The site on this target, a DNA-binding protein from Clostridia, sets a mixed chemical problem. A helix presents lysine, aspartate, asparagine and arginine close together, so a charge that suits one neighbor may offend the next. Beside it, strands offer tyrosine, valine and isoleucine, which favor greasy or aromatic partners, along with a serine and a glutamate that do not. The binder, a nanobody, must answer all of this with three short loops, CDR1 to CDR3.

Every effect described here is read from a structure prediction model's view of the interface; no experiment has confirmed any of it.

Target sequence: MNYMKTGNTYILRIDRGEDIVKAVNDFCRLENITLGSLSGLGAVDSAKLGLYSIEKQEYIVNEFEGEYEITSLIGNITTKDSIPYIHMHMTISDITGAVMGGHLSEARVAVTCEIVIRTAEGTIEREPDPVIGINMMVFPESSL

Starting nanobody, the first parent: EVQLVESGGGLVQAGGSLRLSCVASGIDVAFDTLAWYRQPPGNERDWVATIFSEYAIYADSVKGRFTVSRDNAKNTLYLQMNSLEPEDTATYYCWDEYDKIWGQGTLVTVSS

A model of the two together, with the target as the first chain:
């Protein structure tokens, strides 16, 4: 992986054979990125994309192996237990142009993955929601 | 270098509970994908559970009975096993998905 920082923006290139989730998590930890957004595109040859079932209170994970374009990669960066917490969704397309997507759990870069991270000052902490069962953003006392 | 060391196995009665530990070094358990596998006597290793950075998934045979968690301060992955059955008898292994590293295993025996 290689990167450049300019102002509040990081430009990342994740290389063939690297995992997107691991690379972004390691990077946000290294650079202490605690609040921001990300977007990206590229190609993967393996992906695990999930959907949270409220009824079952679990993720249902679909596994994909083959040649895929990353047609969208979006996410945000917050904190949980005062460390970076990266939340990403991805859509991929196959050789026929069929599109599938979900919550990004794992994906291996096939060619390149190019990511832009935009940072902001401050923090938003996450906590497990006792009803929904996922880590939800918790906002400071309202400043409205 | 990455190392995984399992502990907490032992003999337990059916219906009992046990907590396994996997102490990691060379990785940060908070950011890695880790898993539990088990190998029943004379059988292949079966997947039990995987914990991603944000959530965990479970094999159907253990859903509602087993829970994966981690303690980031101790760099440790846990497997809480409740309502144990004789079919849960196996050597339990910790697995690092990114580094392709197994622990050495801990034996769990569930007696009727």
């Amino acid at each position: 992986m290689n990167y450049m920082k300019t102002g509040n923006t990081y430009i990342l290139r994740i290389d063939r054979g690297e995992d997107i989730v691991k690379a972004v998590n390691d990077f946000c930890r290294l650079e202490n990125i605690t609040l921001g957004s990300l977007s990206g595109l590229g190609a993967v040859d393996s992906a695990k994309l999930g959907l949270y079932s409220i009824e079952k209170q679990e993720y249902i994970v679909n596994e994909f192996e083959g040649e895929y374009e990353i047609t969208s990669l979006i996410g945000n960066i917050t904190t949980k237990d005062s460390i970076p917490y990266i939340h990403m969704h991805m859509t991929i397309s196959d050789i026929t142009g069929a599109v599938m997507g979900g919550h990004l759990s794992e994906a291996r870069v096939a060619v390149t993955c190019e990511i832009v991270i935009r940072t902001a000052e401050g923090t938003i902490e996450r906590e497990p929601d006792p009803v929904i069962g996922i880590n939800m953003m918790v906002f400071p006392e309202s400043s409205l | 270098e990455v190392q995984l060391v399992e502990s907490g196995g032992g003999l337990v009665q059916a219906g009992g509970s046990l907590r396994l530990s996997c102490v990691a070094s060379g990785i940060d358990v908070a950011f890695d994908t880790l898993a539990w596998y088990r190998q029943p006597p004379g059988n292949e290793r079966d997947w039990v559970a995987t914990i991603f950075s944000e959530y965990a998934i479970y094999a159907d045979s253990v859903k509602g009975r087993f829970t994966v968690s981690r303690d980031n301060a101790k760099n440790t992955l846990y497997l809480q096993m409740n309502s144990l059955e004789p079919e849960d008898t196996a050597t339990y292994y910790c697995w690092d998905e990114y580094d392709k590293i197994w622990g050495q295993g801990t034996l769990v025996t569930v007696s009727s």

Residues are numbered sequentially along each chain, not by an antibody scheme. Each variant is compared with the parent, the best design so far.

## Variant 1: S53F

Of the two, the parent and the S53F variant, the better predicted binder of the target is the parent. Ser53 sits in CDR2, where it only grazes the target's Val21 and Asn25. The model does not settle where Phe53 would go. A likely reason for the loss is size: a bulky ring replaces a very small side chain at a close-fitting edge. The parent is unchanged.

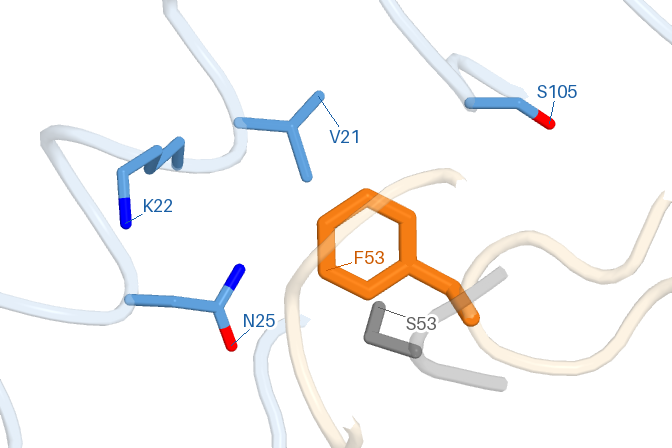
S53F in close-up, with the old side chain gray, the new one orange and the target's Val21, Lys22, Asn25 and Ser105 blue. The close-ups each come from a single predicted structure, whose polar contacts are dashed; the text counts only contacts that most of the models share.

## Variant 2: T33R

Logged T33R. Predicted affinity for the target: worsened. Thr33, in CDR1, makes only slight contact with the target's Glu106. Arginine might be expected to pair with that glutamate, but its placement is uncertain in the model, and the contacts do not explain the loss. The parent stays.

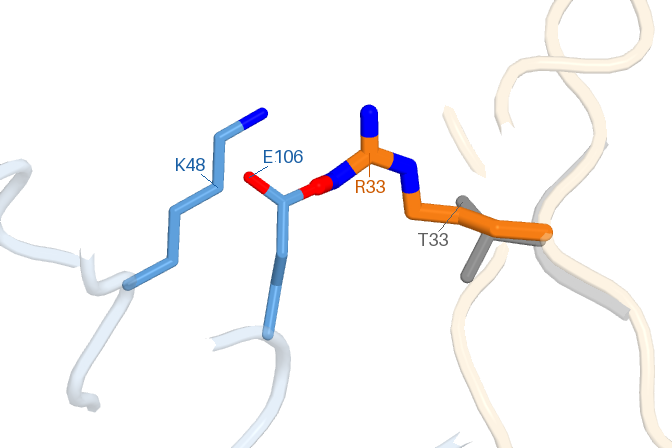
T33R in close-up, with the target's Lys48 and Glu106.

## Variant 3: Y55L

Assuming the binder acquires Y55L, the complex with the target is predicted to be less stable. In the parent, Tyr55 of CDR2 lies against the target's Tyr59 and Val61 and hydrogen-bonds to Ser105. Leu55 has no reliable position in the model. Leucine is greasy but has neither the aromatic ring nor the hydroxyl, and losing one or both probably costs binding; this variant cannot say which matters more. The parent is kept.

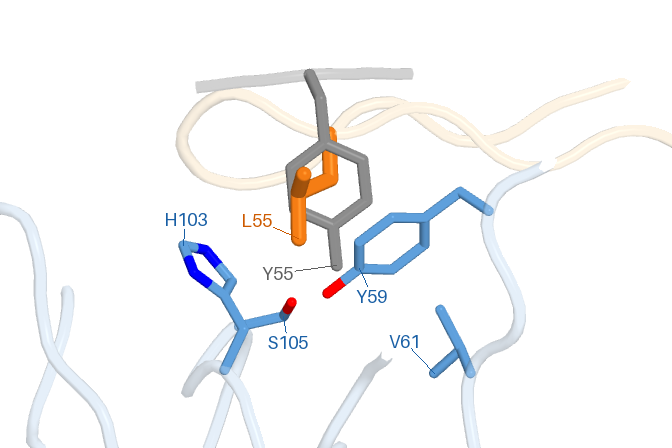
Y55L in close-up, with the target's Tyr59, Val61, His103 and Ser105.

## Variant 4: F31Q

F31Q, compared with the parent, is predicted to reduce affinity for the target. Phe31, in CDR1, rests on the target's Asn25, Arg29 and Ile83. The model gives no dependable placement for Gln31. Glutamine is polar, so it is probably a poorer partner for the greasy Ile83. The parent carries on unaltered.

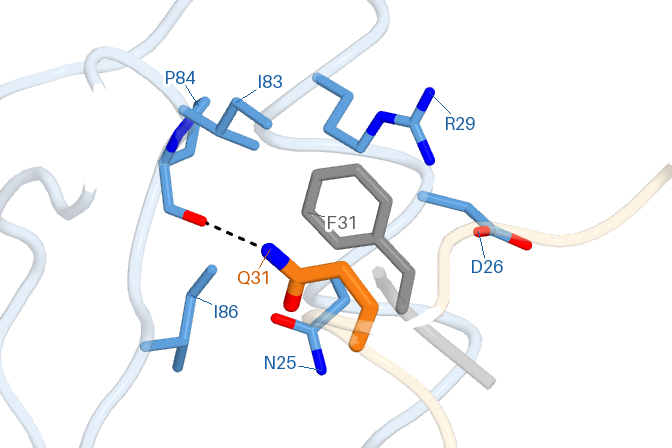
F31Q in close-up, with the target's Asn25, Asp26, Arg29, Ile83, Pro84 and Ile86.

## Variant 5: E97K

According to the structural model, E97K decreases binding to the target. Glu97, in CDR3, sits near the target's Glu106, two negative charges that should repel. Swapping in a positive lysine looks sensible on paper, yet the prediction goes the other way. With Lys97 poorly resolved, the contacts offer no explanation. The parent keeps Glu97.

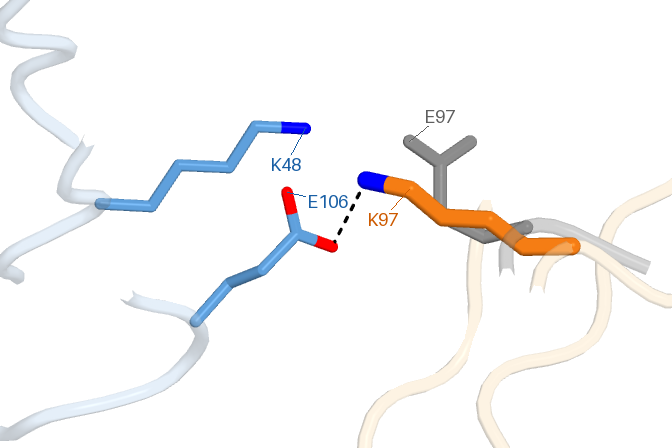
E97K in close-up, with the target's Lys48 and Glu106.

## Variant 6: Y98F

In the Y98F variant, recognition of the target is predicted to be intact, about the same as in the parent. Tyr98, in CDR3, hydrogen-bonds to the target's Asp19 and packs against Asp19, Lys22 and Glu106. Phenylalanine keeps the ring and drops only the hydroxyl, so that hydroxyl may contribute little here, though the pose of Phe98 is unsure. With no gain, the replacement is not carried forward.

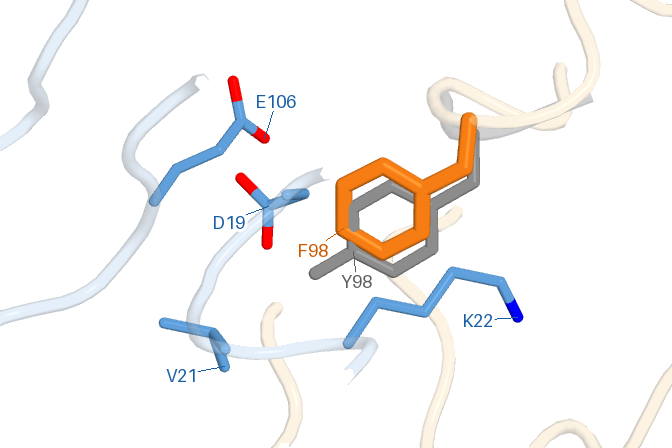
Y98F in close-up, with the target's Asp19, Val21, Lys22 and Glu106.

## Variant 7: F31M + D32Y + T33R + Y55F

Of the two, the parent and the F31M + D32Y + T33R + Y55F variant, the better predicted binder of the target is the variant, by a large margin. It becomes the new parent.

Met31 keeps the packing of Phe31 on the target's Asn25, Arg29 and Ile83, and its backbone now hydrogen-bonds to Asn25. Asp32 had a salt bridge with Lys22 but sat near the like-charged Asp26; Tyr32 packs on Lys22 and hydrogen-bonds to Asp26. Arg33 forms a salt bridge with Glu106 and a hydrogen bond to Ser105, despite lying near the positive Lys48. Phe55 gives up the bond to Ser105 and packs on Tyr52, Tyr59 and Ile134. Among the unchanged residues, Ser53 gains a hydrogen bond to Tyr85, while Glu54 loses one to His103.

The gain probably reflects the combined, better-matched contacts. No single replacement can claim it, and T33R alone was predicted to hurt in the earlier parent.

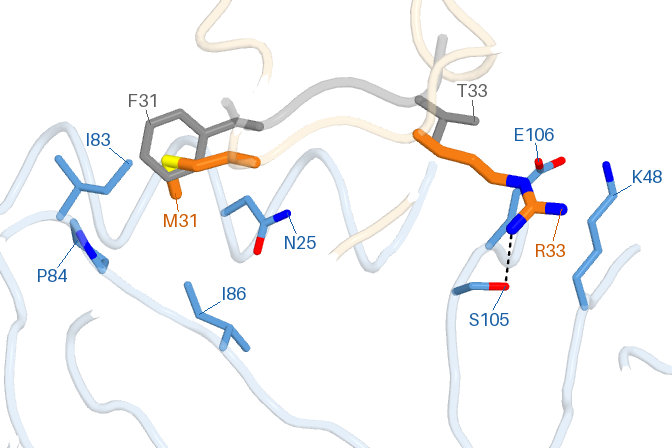
F31M and T33R in close-up, with the target's Asn25, Lys48, Ile83, Pro84, Ile86, Ser105 and Glu106.

## Variant 8: Y32E + R33P + S53F + A56P

Logged Y32E + R33P + S53F + A56P. Predicted affinity for the target: greatly worsened. Three of the four replaced residues were in use: Tyr32 on the target's Lys22 and Asp26, Arg33 on Ser105 and Glu106, and Ser53 on Tyr85. Ala56, in CDR2, had no steady contact. None of the new side chains is placed with confidence. Proline cannot offer the charge that Arg33 brought to Glu106, which may be part of the loss, but the four effects cannot be separated. The parent stands.

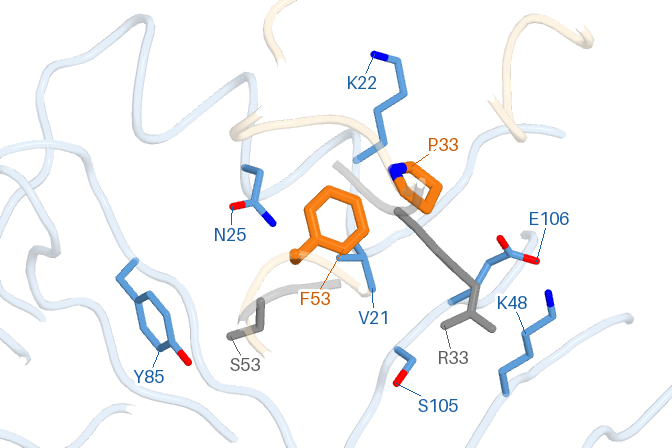
S53F and R33P in close-up, with the target's Val21, Lys22, Asn25, Lys48, Tyr85, Ser105 and Glu106.

## Variant 9: D28W

Assuming the binder acquires D28W, the complex with the target is predicted to be more stable. Asp28, in CDR1, forms a salt bridge with the target's Arg29; Trp28 gives that up and packs on the same arginine. The broad aromatic surface probably covers Arg29 better than the small aspartate does. The gain comes even though Arg33 no longer forms its salt bridge with Glu106. This variant is the new parent.

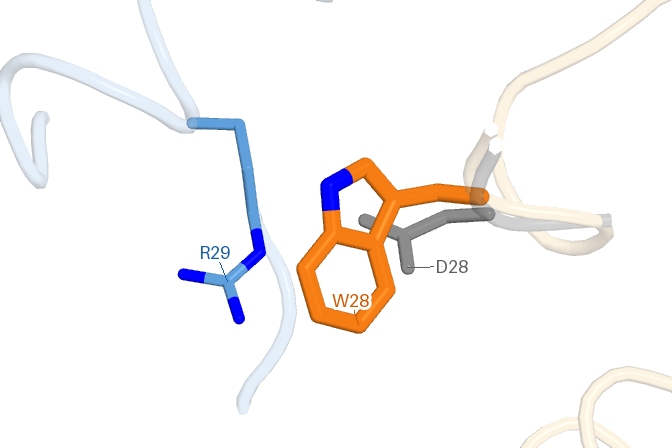
D28W in close-up, with the target's Arg29.

## Variant 10: E54R

E54R, compared with the parent, is predicted to reduce affinity for the target severely. Glu54, in CDR2, hydrogen-bonds to the target's Tyr85 and to the backbone of Asn135, and packs on Ile134 and Asn135. Arginine is longer and carries the opposite charge, so it probably cannot reproduce that set of contacts; the model is unsure where it goes. The parent retains Glu54.

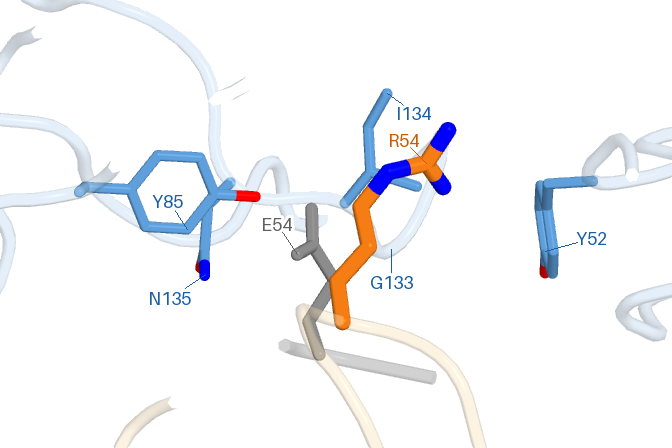
E54R in close-up, the variant laid onto the earlier design's pose, with the target's Tyr52, Tyr85, Gly133, Ile134 and Asn135.

## Variant 11: R33T + F52M + S53K + D99V

According to the structural model, R33T + F52M + S53K + D99V strongly decreases binding to the target. In the parent, Arg33 hydrogen-bonds to the target's Ser105, Phe52 packs on Tyr59 and Ser105, Ser53 hydrogen-bonds to Tyr85, and Asp99 of CDR3 forms a salt bridge with Lys22. The new side chains have no trustworthy positions. Valine has no charge to offer Lys22, a plausible contribution, but the blame cannot be divided among the four. The parent is unchanged.

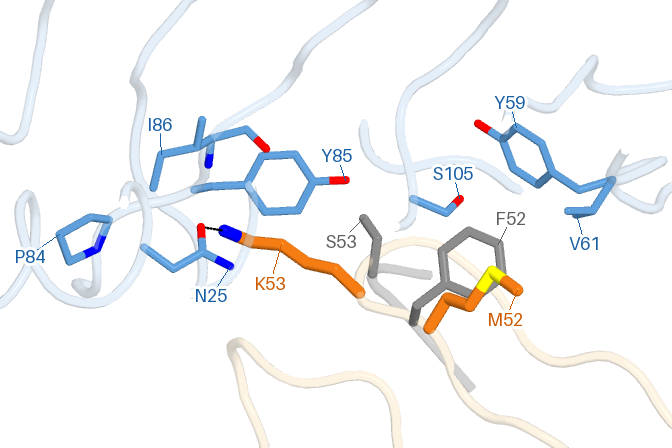
S53K and F52M in close-up, with the target's Asn25, Tyr59, Val61, Pro84, Tyr85, Ile86 and Ser105.

## Variant 12: M31T

In the M31T variant, recognition of the target is predicted to be poorer. Here the model does show the new contacts: Thr31 still packs on the target's Asn25, but the packing on Arg29 and Ile83 is gone, as is the backbone hydrogen bond to Asn25. Threonine is probably too short to cover what methionine covers. The parent keeps Met31.

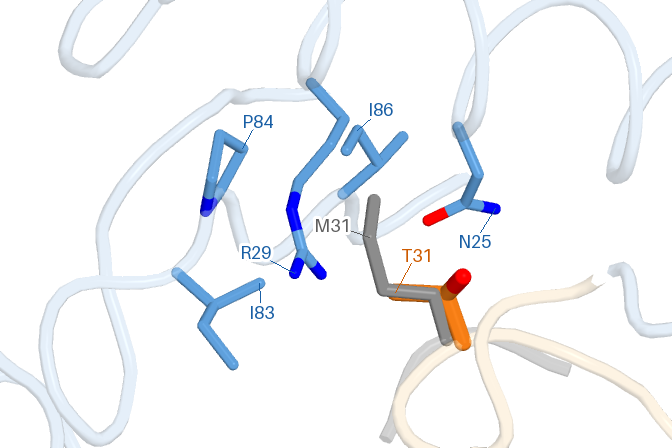
M31T in close-up, with the target's Asn25, Arg29, Ile83, Pro84 and Ile86.

## Variant 13: W28Y + F52H + E54W + K100E

Of the two, the parent and the W28Y + F52H + E54W + K100E variant, the better predicted binder of the target is the parent, by far. The replacements touch Trp28 on the target's Arg29, Phe52 on Tyr59 and Ser105, Glu54 with its bonds to Tyr85 and the Asn135 backbone, and Lys100 of CDR3, which brushes Glu106. None of the newcomers settles in a clear pose. Tryptophan cannot supply a carboxylate like that of Glu54, which may matter, but the shares remain unknown. The parent holds.

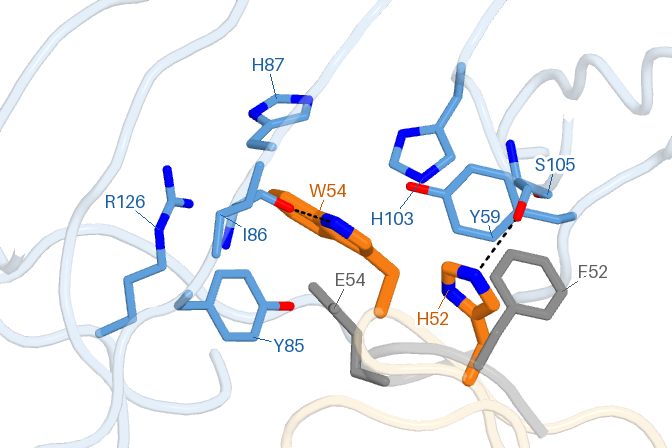
E54W and F52H in close-up, with the target's Tyr59, Tyr85, Ile86, His87, His103, Ser105 and Arg126.

## Variant 14: A30D + R33E + F55L + Y98N

Logged A30D + R33E + F55L + Y98N. Predicted affinity for the target: greatly worsened. Ala30, in CDR1, lies at the edge of contact with the target's Ile83. Arg33 hydrogen-bonds to Ser105, Phe55 packs on Tyr52, Tyr59 and Ile134, and Tyr98 packs on Asp19, Val21, Lys22 and Glu106 while its side chain hydrogen-bonds to the backbone of Ser105. The replacements are not confidently placed. Two aromatic rings disappear at once, a likely cost, though no one change can be singled out. The parent remains.

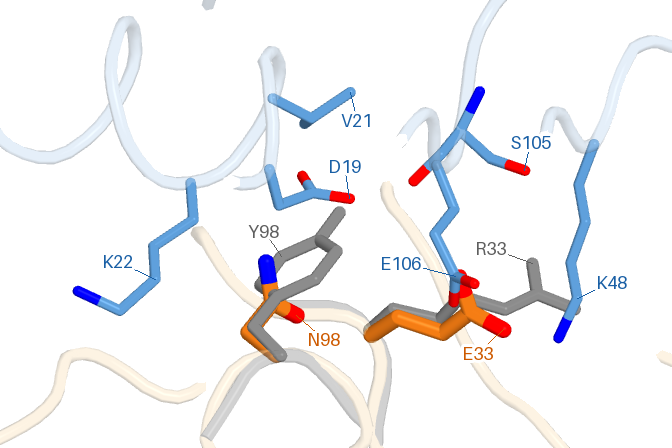
Y98N and R33E in close-up, the variant laid onto the earlier design's pose, with the target's Asp19, Val21, Lys22, Lys48, Ser105 and Glu106.

## Variant 15: E97S

Assuming the binder acquires E97S, the complex with the target is predicted to be more stable. In this parent, Glu97 forms a salt bridge with the target's Lys48 but also crowds the like-charged Glu106. Ser97 gives up the salt bridge and hydrogen-bonds to Glu106. A small, uncharged polar side chain probably suits a spot between opposite charges better. Elsewhere, Trp28 adds packing on Asp26 and Leu30, and Arg33 on Lys48. This variant becomes the parent.

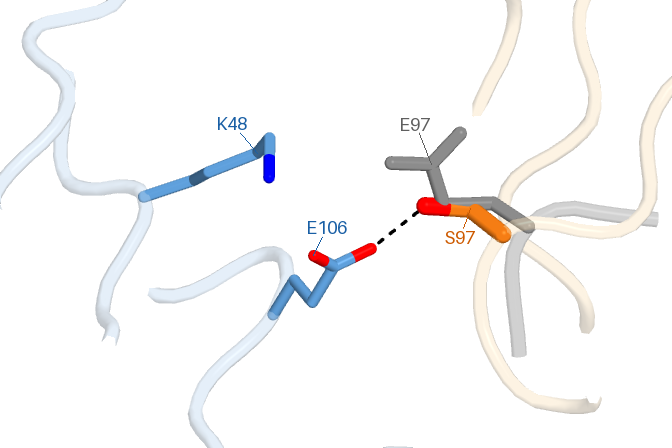
E97S in close-up, with the target's Lys48 and Glu106.

## Variant 16: E54L

E54L, compared with the parent, is predicted to reduce affinity for the target severely. Glu54 now hydrogen-bonds to the target's Tyr85 and to both the side chain and the backbone of Asn135, and packs on Ile134 and Asn135. Leucine's side chain cannot hydrogen-bond at all, which probably accounts for much of the loss, although its own pose is unclear. Glu54 stays in the parent.

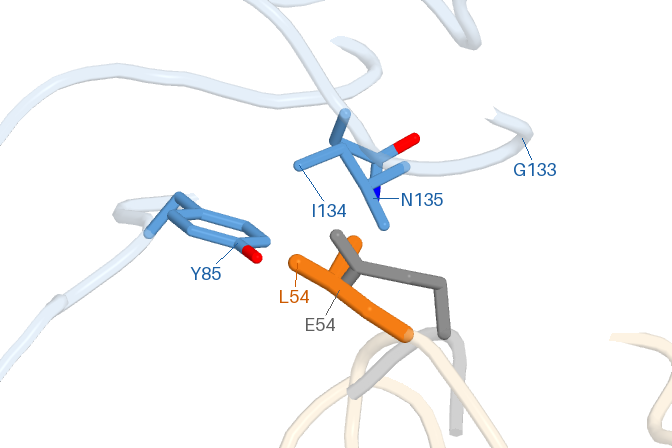
E54L in close-up, the variant laid onto the earlier design's pose, with the target's Tyr85, Gly133, Ile134 and Asn135.

## Variant 17: W28I + M31Y + Y32E + S97E

According to the structural model, W28I + M31Y + Y32E + S97E strongly decreases binding to the target. Trp28 packs on the target's Asp26, Arg29 and Leu30; Met31 packs on Asn25, Arg29, Ile83 and Pro84; Tyr32 hydrogen-bonds to Lys22 and Asp26; Ser97 hydrogen-bonds to Glu106. The model leaves all four new side chains unsettled. Two added negative charges near Asp26 and Glu106 probably do harm, but their share cannot be isolated. The parent is not replaced.

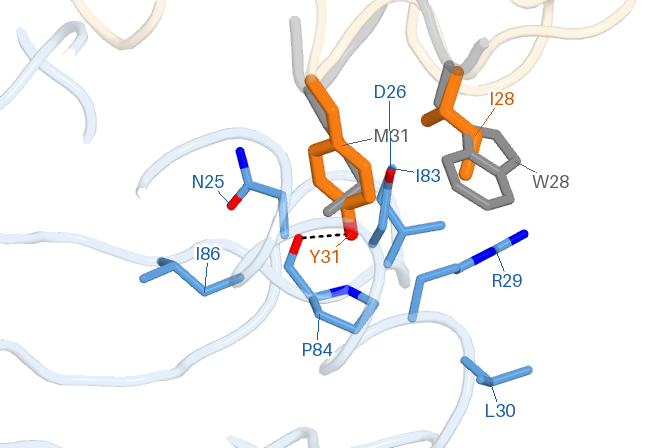
M31Y and W28I in close-up, with the target's Asn25, Asp26, Arg29, Leu30, Ile83, Pro84 and Ile86.

## The best design

The best design is the parent that gained E97S, carrying D28W, F31M, D32Y, T33R, Y55F and E97S relative to the start. It is predicted to bind far better than the starting nanobody.

Final sequence: EVQLVESGGGLVQAGGSLRLSCVASGIWVAMYRLAWYRQPPGNERDWVATIFSEFAIYADSVKGRFTVSRDNAKNTLYLQMNSLEPEDTATYYCWDSYDKIWGQGTLVTVSS

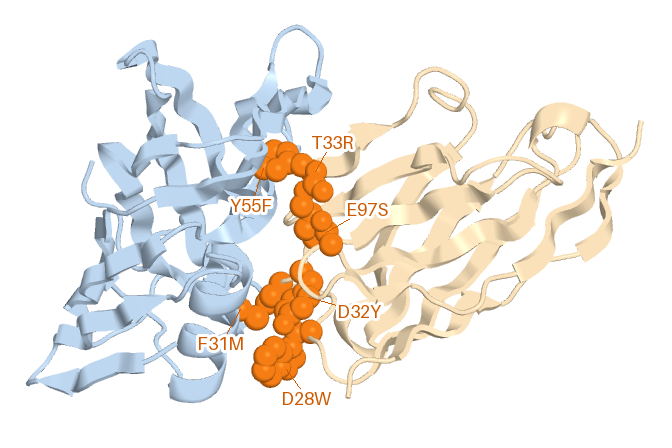
The whole final complex, target pale blue and binder pale orange, with the side chains that differ from the start as orange spheres.

## What this target wants from a binder

Against the target's helix, the predictions favor a broad aromatic at position 28, where tryptophan beats aspartate, and a greasy, reasonably long side chain at 31, where glutamine and threonine each cost binding. Tyrosine at 32 and arginine at 33 belong to the most successful combination, but their separate worth is unproven, and arginine at 33 did not help in the original setting.

Against the strands, glutamate at 54 is the clearest requirement: arginine and leucine each cause a large predicted loss. An aromatic is favored at 55, where leucine alone is worse. Serine at 53 looks best left small, since phenylalanine alone hurts.

In CDR3, position 97 favors a small, neutral polar residue near Lys48 and Glu106, with lysine and glutamate both less favorable in the single comparisons. Position 98 tolerates losing its hydroxyl, at least in the starting design; whether it needs the ring is suggested only by a grouped variant. Phe52 and Asp99 make sensible contacts but were changed only in groups, so keeping them is prudent rather than demonstrated.

Overall, the predictions advise against extra negative charge near Asp26 and Glu106, against trading Glu54's hydrogen bonds for grease or positive charge, and against judging a side chain apart from its neighbors.